User: What surface does this nanobody cover on its target, a periplasmic heavy metal sensor from a Saprospiraceae bacterium?

Target: MLARIIFCMTMGVAFISTWAQDTKDPGDPLQEYLLPPEFIIEHQKAIDLSDGQKESIREVVKTAQSTFYDLQWYLKEQMDQFTSLLAAESVDEVKALQQLDKVLGIETKIKKAQMTLMIRVKNTLTPAQQKKLKEIRAGS

Starting nanobody: QVQLVESGGGLVQPGRSLRLSCAASGYTFTFYIVAWYRQAPGKQRELVASIASKKKGLYADSVKGRFTISRDNGKNTVYLQMNSLKPEDTAVYYCNVDFLWYWGQGTQVTVSS

The two are predicted to dock like this:
């Protein structure tokens, strides 16, 4: 868990991909409470997802994707600068730690955007729909 | 279930072109964001190109001017046109649409003389 958290925080593109793979890893405690939007859409018939709920989920996902799009490229630029500083034979500690702060700040924004997405999507569902999705995942 | 299938890779000489395709099946949303990633042996997967609806494509500096990302929403298909290929472009290429949390097998591109 700790090594995966550190990896995700310093590897922004891999962070998004790692989160998607983490939907298959039952060791992440947050996955017990939150479901990715594509899992909800995949099982839309089983939970009788209404047209209004589909529309709401699409808008929440679209907003989050626009945020991820901008932050993802910014993170790549800052990560490239960070790795360049670390590649020197003699690493400037002050500059490297300042650049790390920039990278961590962007990763925090991405994590909050991902969390906001999953919270809003969960909140569009009724308690009965949430229960059914938990049953489907457990029976998987 | 949503599946992403990349195709169009191959072995080519430097300076040649390839066009990669990506099909998404089981996906019921119109594409908003399309991206191509690549992973060279021993390296991390990196973002190569992305495009959002009604916006110009964005590209990694290493491929600007050589690669073009596009999509055909009517066919749920994404493309990456790769011109002036270099040995440094050798990698497995992956597509992603709307930040889906699934990855396909990718398509191998090898640029070698």
């Amino acid at each position: 868990m700790l090594a995966r958290i550190i990896f995700c925080m310093t590897m922004g593109v891999a962070f998004i991909s790692t989160w998607a793979q983490d939907t298959k890893d039952p060791g992440d405690p947050l996955q017990e409470y939150l479901l990715p939007p594509e899992f909800i859409i995949e099982h839309q018939k089983a939970i009788d997802l209404s047209d209004g709920q589909k529309e709401s989920i699409r808008e929440v996902v679209k907003t989050a994707q626009s945020t991820f799009y901008d932050l993802q490229w910014y993170l790549k630029e800052q990560m490239d600068q960070f790795t360049s500083l670390l590649a020197a034979e003699s690493v400037d500690e002050v500059k490297a730690l300042q650049q790390l702060d920039k990278v961590l700040g962007i990763e925090t924004k991405i994590k909050k955007a991902q969390m906001t997405l999953m919270i809003r999507v969960k909140n569009t569902l009724t308690p009965a729909q949430q229960k059914k999705l938990k049953e489907i995942r457990a029976g998987s | 279930q949503v599946q992403l299938v990349e195709s169009g890779g191959g072995l080519v000489q430097p300076g040649r072109s390839l066009r990669l395709s990506c099909a998404a099946s089981g996906y019921t949303f119109t594409f908003y964001i399309v991206a191509w990633y690549r992973q060279a042996p021993g390296k991390q997967r990196e973002l190569v190109a992305s495009i959002a609806s009604k916006k110009k494509g964005l590209y990694a500096d290493s491929v600007k001017g050589r690669f073009t990302i596009s999509r055909d929403n009517g066919k749920n298909t994404v493309y990456l046109q790769m011109n002036s290929l270099k040995p440094e472009d050798t990698a497995v290429y992956y597509c992603n649409v709307d930040f889906l949390w699934y990855w396909g097998q990718g398509t191998q591109v090898t640029v070698s003389s």

Reply: A mostly helical one. The target's aromatic Phe68, Tyr69 and Trp73 lie among polar side chains, while a patch including its Trp19, Pro36 and Met118 meets the binder's CDR3 loop. All structures and binding effects here are inferred by computation rather than observed. Numbering is sequential along each chain, and each variant edits the template, the best binder so far.

User: Do proline in place of Phe29 and valine in place of Ser50 improve recognition of the target?

Reply: No, predicted recognition worsens, and no reliable pose emerges. Phe29 in CDR1 has no steady contact, but Ser50 in CDR2 nestles against and hydrogen-bonds to target Tyr69 and Trp73. Valine lacks its hydroxyl, though either edit could be responsible.

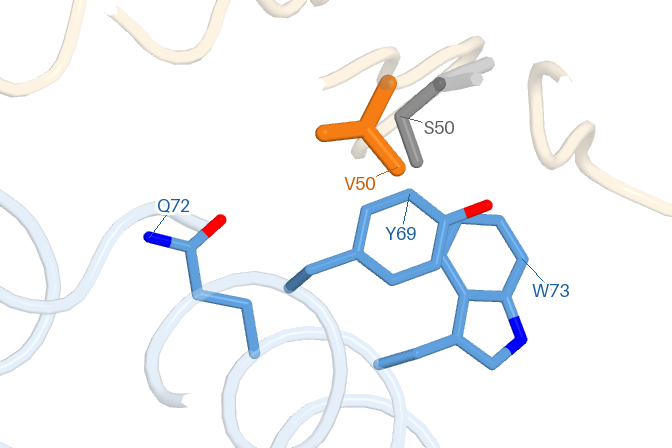
Valine in place of Ser50 near target Tyr69, Gln72 and Trp73, with the old side chain gray, the new orange and target residues blue. Here and below, any dashes link polar atoms that lie close in one sampled model; the text follows the consensus of the predictions, so the two can differ.

User: Any binding penalty from arginine in place of Leu58?

Reply: None; it's a predicted bonus. Leucine at this CDR2 position rests on target Tyr69 and Trp73. Arginine's long side chain keeps that packing and, as the pose shifts, adds a salt bridge to target Glu77, the likely source of the gain. This becomes the template.

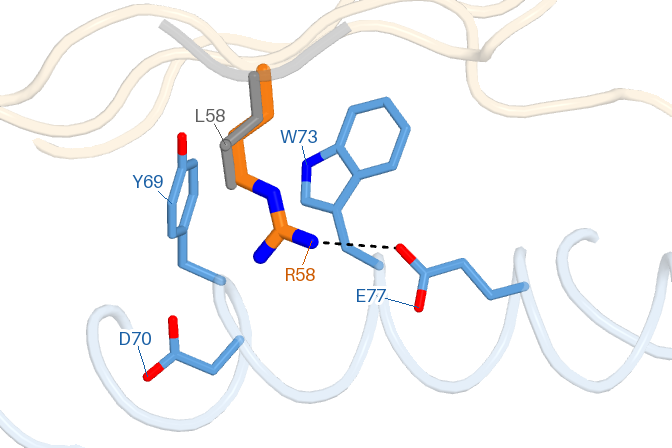
Arginine in place of Leu58, with target Tyr69, Trp73 and Glu77.

User: Hypothetically, would lysine in place of Ser50 make binding worse or better?

Reply: Far worse, by prediction, with no dependable pose. Serine fits against target Tyr69 and Trp73 and hydrogen-bonds to the latter. A long, charged lysine probably cannot fit beside those rings.

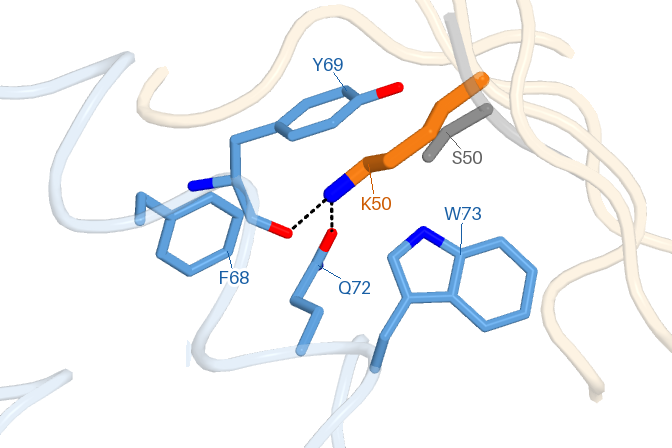
Lysine in place of Ser50, with target Tyr69, Gln72 and Trp73.

User: Tell me if threonine in place of Lys55 and tyrosine in place of Phe99 compromise binding.

Reply: No, predicted binding is intact, and the template stays. Position 55 in CDR2 only grazes the target either way. In CDR3, tyrosine keeps phenylalanine's packing against target Phe68 but trades Gln65 and Gln72 for a backbone hydrogen bond to Gln114. The shifted loop also loses contacts with target Glu38.

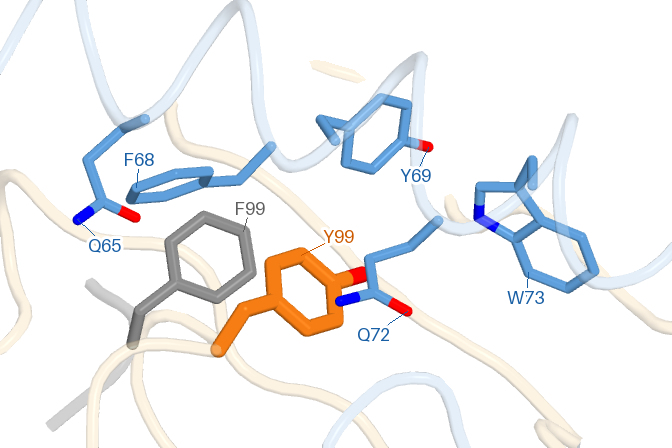
Tyrosine in place of Phe99, with target Gln65, Phe68 and Gln72.

User: Before I order valine in place of Thr28, leucine in place of Tyr32, phenylalanine in place of Gly57 and tryptophan in place of Phe99, do they hurt binding?

Reply: No, they're predicted to be essentially neutral, and none carries forward. In CDR1, Val28 has no steady contact and Leu32 gives up packing against target Lys62 and Gln65. Phe57 gains a backbone hydrogen bond to target Tyr69, while Trp99 meets target Phe68 and Leu117. Gains and losses may cancel.

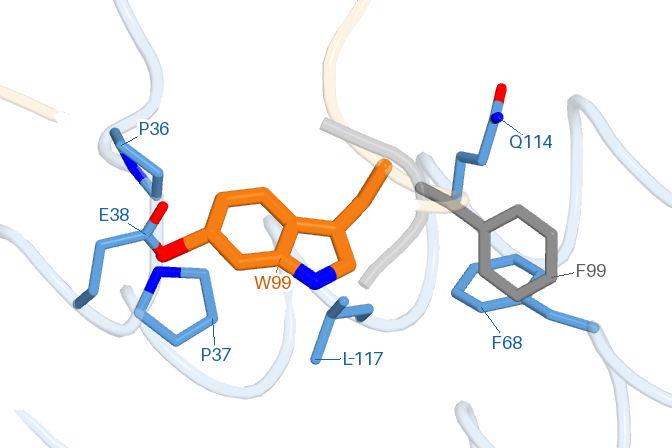
Tryptophan in place of Phe99 near target Phe68 and Leu117, with the old binder laid onto the new pose.

User: Do arginine in place of Ser50 and threonine in place of Ile51 confer improved recognition?

Reply: No, modelled recognition worsens greatly, and the binder cannot be placed reliably. Ile51 only brushes target Tyr69, so the likelier cause is bulky arginine crowding serine's spot beside target Trp73.

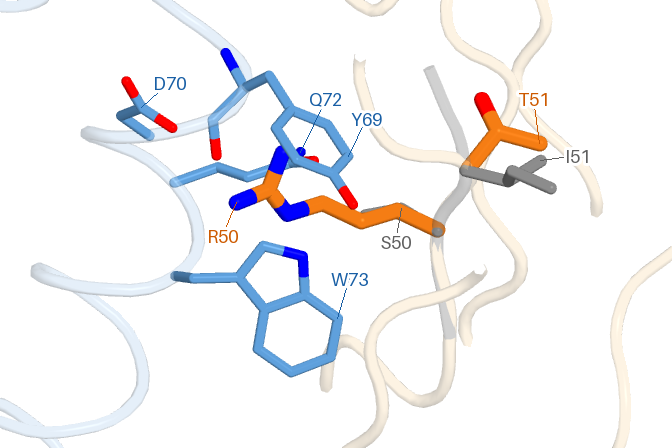
Arginine in place of Ser50 and threonine in place of Ile51 near target Tyr69 and Trp73, with the variant laid onto the earlier pose.

User: Any penalty from leucine in place of Phe29, valine in place of Ser50, arginine in place of Lys55 and glutamine in place of Arg58?

Reply: Yes, a large predicted penalty, with no trustworthy pose. In the template, Phe29 touches target Ile41, Ser50 hydrogen-bonds to target Trp73 and Arg58 pairs with target Glu77. The ring, hydroxyl and charge disappear together, so their costs cannot be separated.

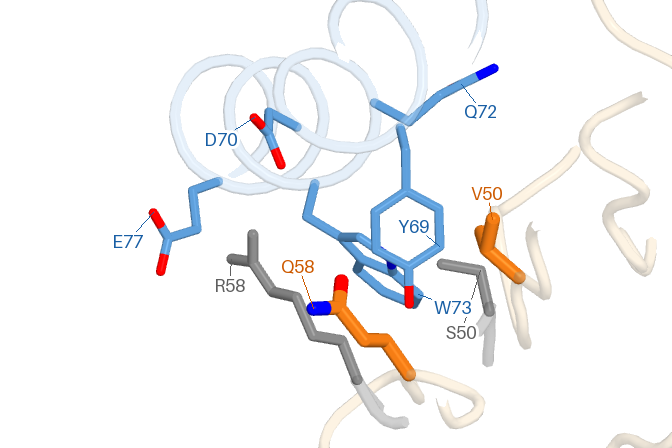
Glutamine in place of Arg58 and valine in place of Ser50, with target Tyr69, Trp73 and Glu77.

User: Would tryptophan in place of Phe99, alone, make binding worse or better?

Reply: Neither, by prediction, so phenylalanine stays. The larger ring keeps target Gln65 and Phe68, leaves Gln72 and reaches Glu38, Val61 and Leu117 in a shifted pose. There seems to be room for it, but the wider reach brings no clear gain.

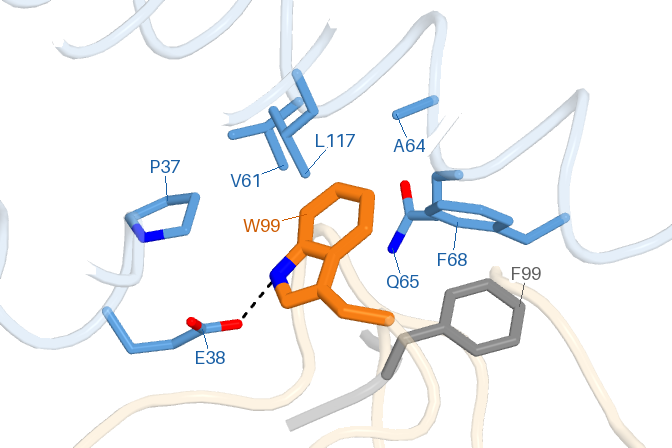
Tryptophan in place of Phe99, with target Glu38, Val61, Phe68 and Leu117.

User: Tell me if histidine in place of Ile51, arginine in place of Lys56, asparagine in place of Arg58 and glutamate in place of Asp98 compromise binding.

Reply: Yes, computed binding is compromised. Positions 51 and 56 remain marginal. Short, neutral Asn58 keeps target Trp73 but loses the Tyr69 packing and Glu77 salt bridge, while the longer Glu98 in CDR3 loses aspartate's hydrogen bonds to target Gln65. Both losses plausibly contribute.

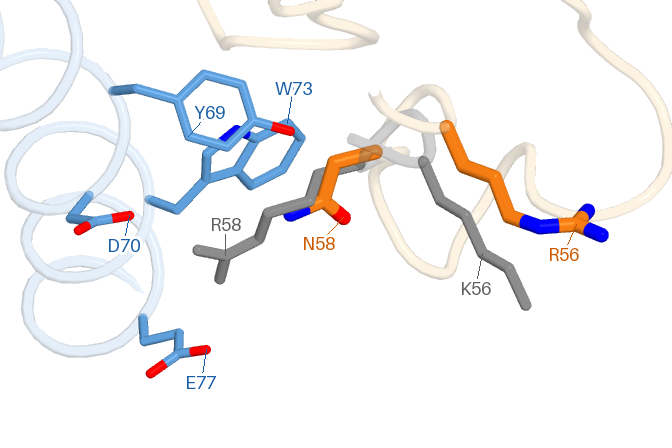
Asparagine in place of Arg58 and arginine in place of Lys56, with target Tyr69, Trp73 and Glu77.

User: Before I order aspartate in place of Ile51, arginine in place of Gly57, proline in place of Tyr59 and valine in place of Phe99, do they hurt?

Reply: Yes, binding is expected to suffer. The three new CDR2 residues only skim the target. Small Val99 retains target Phe68 but loses Gln65 and Gln72, and CDR3 loses contacts with target Glu38. Reduced packing may matter, as may backbone strain from proline.

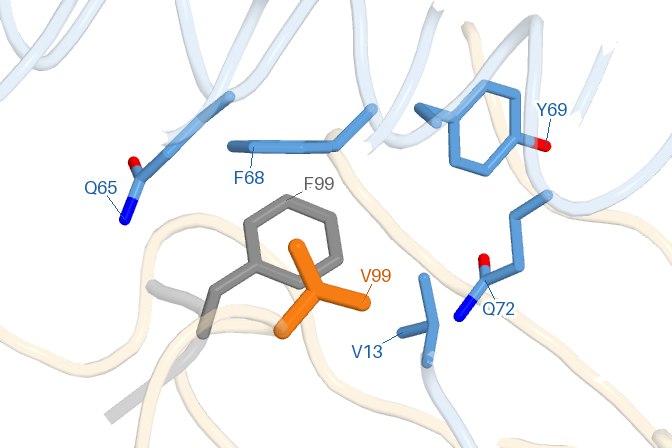
Valine in place of Phe99, with target Gln65, Phe68 and Gln72.

User: Do valine in place of Ala52 and leucine in place of Asp98 improve recognition?

Reply: No; predicted recognition is about the same, and the template stands. Val52 in CDR2 lies against target Tyr69 as alanine does. Leu98 exchanges hydrogen bonds to target Gln65 for nonpolar contact with Phe68, apparently an even trade.

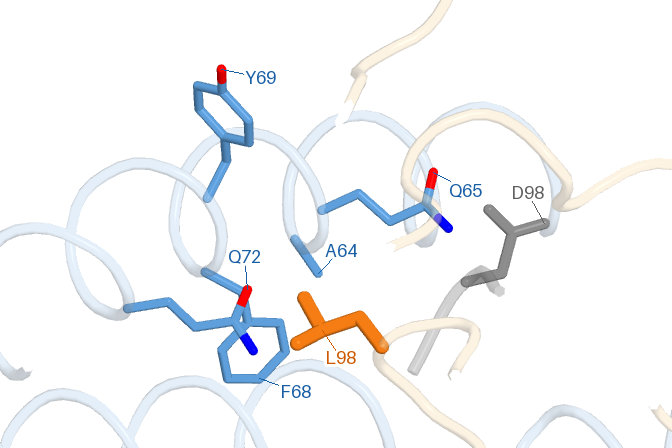
Leucine in place of Asp98, with target Gln65 and Phe68.

User: Any penalty from methionine in place of Ile51, glycine in place of Lys56, leucine in place of Arg58 and phenylalanine in place of Leu100?

Reply: Yes, a heavy one in the prediction, which leaves the pose uncertain. Positions 51 and 56 have little contact to lose. Leu58 cannot form the salt bridge to target Glu77, and Phe100 adds bulk where CDR3 meets target Glu38. The starting binder docks with Leu58, so that edit probably isn't the whole explanation.

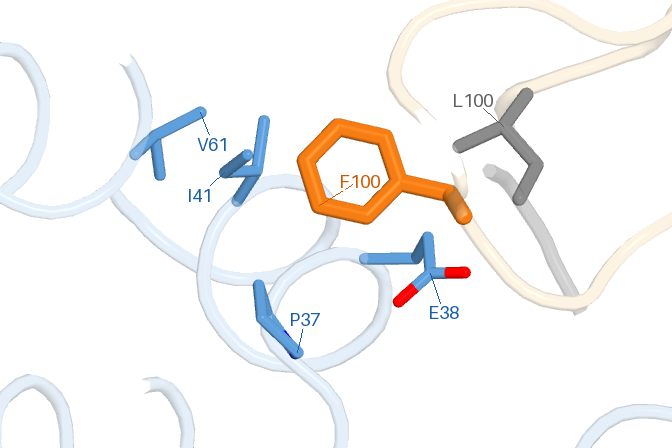
Phenylalanine in place of Leu100, with target Pro37, Glu38 and Ile41.

User: Hypothetically, would isoleucine in place of Phe29, phenylalanine in place of Ser50, histidine in place of Lys55 and tryptophan in place of Leu100 be worse or better?

Reply: Far worse for predicted binding, with no credible pose. Large rings now replace serine beside target Tyr69 and Trp73, and leucine beside target Glu38. Crowding at either site is plausible, but neither is isolated.

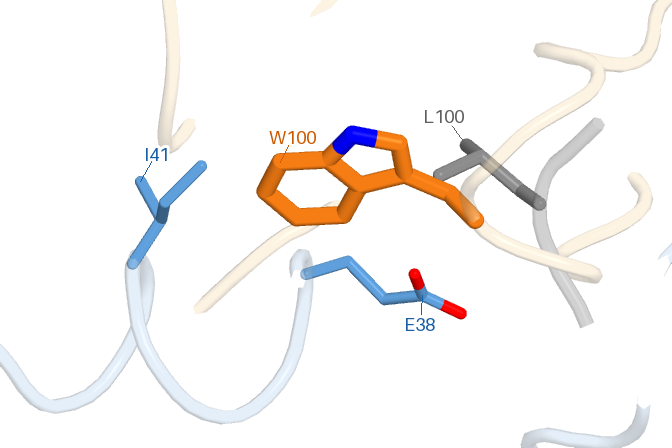
Tryptophan in place of Leu100, with target Glu38 and Ile41.

User: Tell me if isoleucine in place of Thr28, aspartate in place of Lys55, tyrosine in place of Arg58 and proline in place of Phe99 compromise binding.

Reply: Yes, modelled binding is severely compromised, and the pose is unresolved. Tyrosine removes the charge facing target Glu77, proline removes the ring against target Phe68, and aspartate brings a like charge near target Asp70. Any of these could contribute.

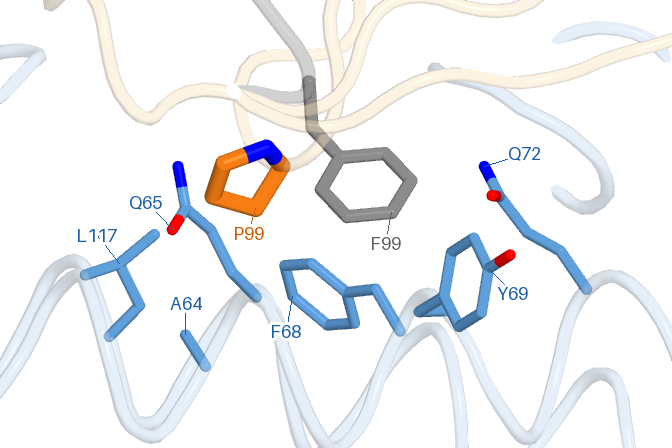
Proline in place of Phe99, with target Gln65, Phe68 and Gln72.

User: Before glycine in place of Leu100 and phenylalanine in place of Trp101 go on the order sheet, do they hurt binding?

Reply: No, they're actually predicted to help, and this becomes the template. Gly100 gives up packing against target Glu38. Phe101 keeps target Met118 and gains Gln114, losing Pro36 and a backbone hydrogen bond to Glu38. Smaller CDR3 residues may let the binder settle differently: its Ile33 now reaches target Phe68, and its Phe99 target Ala64. That apparently outweighs bringing its Asp98 near the negative target Glu38, though neither edit earns the credit alone.

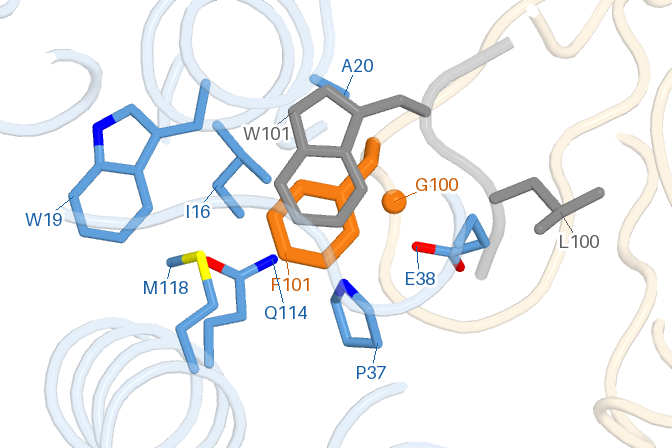
Phenylalanine in place of Trp101 and glycine in place of Leu100, with target Glu38, Gln114 and Met118.

User: Does valine in place of Tyr32 confer improved recognition?

Reply: No; computed recognition is essentially unaffected, so tyrosine stays. Its packing against target Gln65 dwindles to a graze with valine, while the binder's Phe29 picks up target Val61, perhaps compensating.

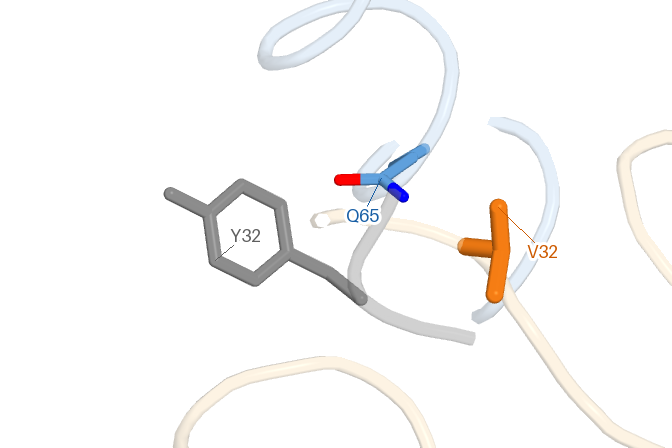
Valine in place of Tyr32, with target Gln65.

User: Any binding penalty from serine in place of Ile33 and leucine in place of Phe101?

Reply: Yes, a predicted penalty. Ile33 in CDR1 presses against target Gln65, Phe68 and Tyr69, whereas serine hardly reaches the surface. Leu101 loses the ring's packing with target Gln114 and Met118. Both edits shed nonpolar contact, which likely explains the decline.

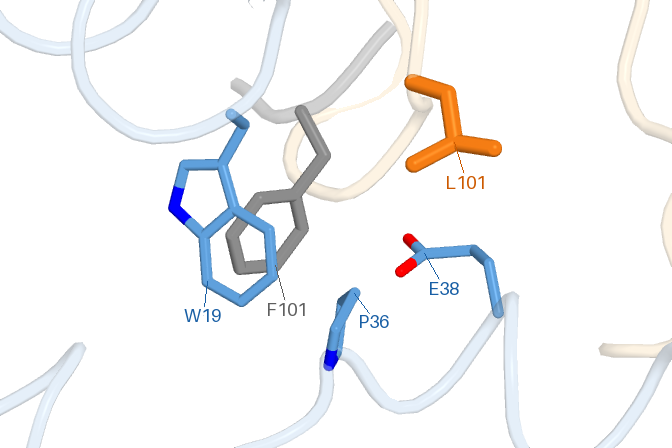
Leucine in place of Phe101 near target Trp19, Pro36 and Glu38, with the old binder laid onto the new pose.

User: Would aspartate in place of Tyr27, leucine in place of Phe31, tyrosine in place of Ser53 and methionine in place of Tyr59 make binding worse or better?

Reply: Better, by prediction, and all four carry forward. Two positions without steady contacts now engage: Asp27 in CDR1 forms a salt bridge with target Lys54, and Tyr53 in CDR2 meets target Gln65 with packing and a backbone hydrogen bond. Leu31 loses a backbone bond to that glutamine, and position 59 still just brushes target Trp73. The binder's Phe29 also gains target Ile41 and Ile57. The benefit belongs to the group.

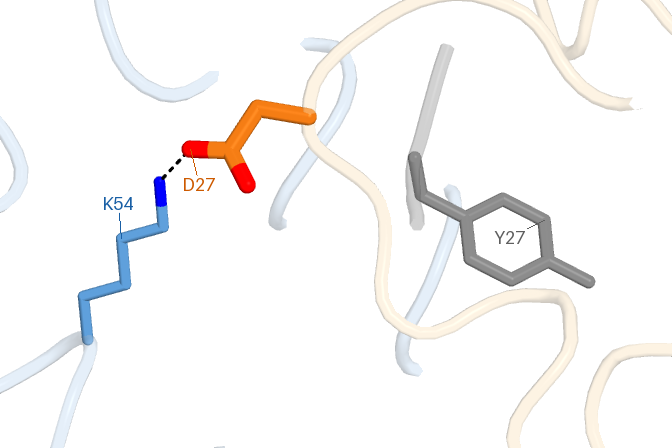
Aspartate in place of Tyr27 near target Lys54, with the old binder laid onto the new pose.

User: Which design is best overall?

Reply: That last variant, predicted to bind far better than the start. It carries Asp27, Leu31, Tyr53, Arg58, Met59, Gly100 and Phe101.

Final nanobody: QVQLVESGGGLVQPGRSLRLSCAASGDTFTLYIVAWYRQAPGKQRELVASIAYKKKGRMADSVKGRFTISRDNGKNTVYLQMNSLKPEDTAVYYCNVDFGFYWGQGTQVTVSS

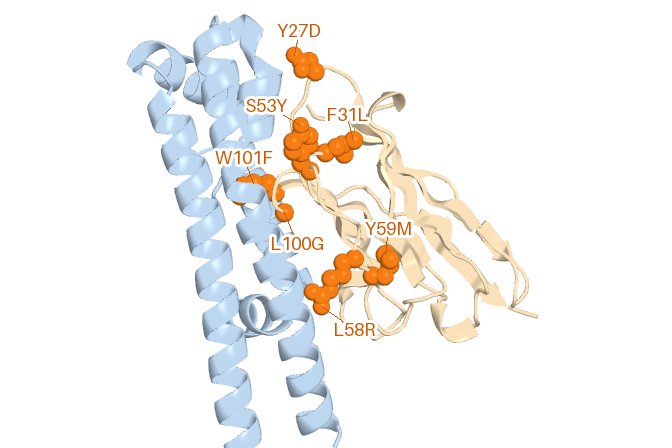
The whole final complex, with the target pale blue, the binder pale orange and side chains that differ from the start as orange spheres.

User: So what does this target want from a binder?

Reply: The predictions favor a small serine at binder position 50 against target Tyr69 and Trp73, and arginine at 58 to pack on target Trp73 while reaching Glu77, the only gain traced to a single edit. Against target Phe68, they favor nonpolar isoleucine at 33 and an aromatic at 99, where phenylalanine, tyrosine and tryptophan fare similarly. Grouped edits support glycine at 100 with phenylalanine at 101 against target Met118, and aspartate at 27 with tyrosine at 53, facing target Lys54 and Gln65 respectively.

They argue against enlarging position 50 and, less certainly because those edits come in groups, against removing the charge at 58, putting large rings at 100, or stripping nonpolar bulk from 33 and the rings from 99 and 101.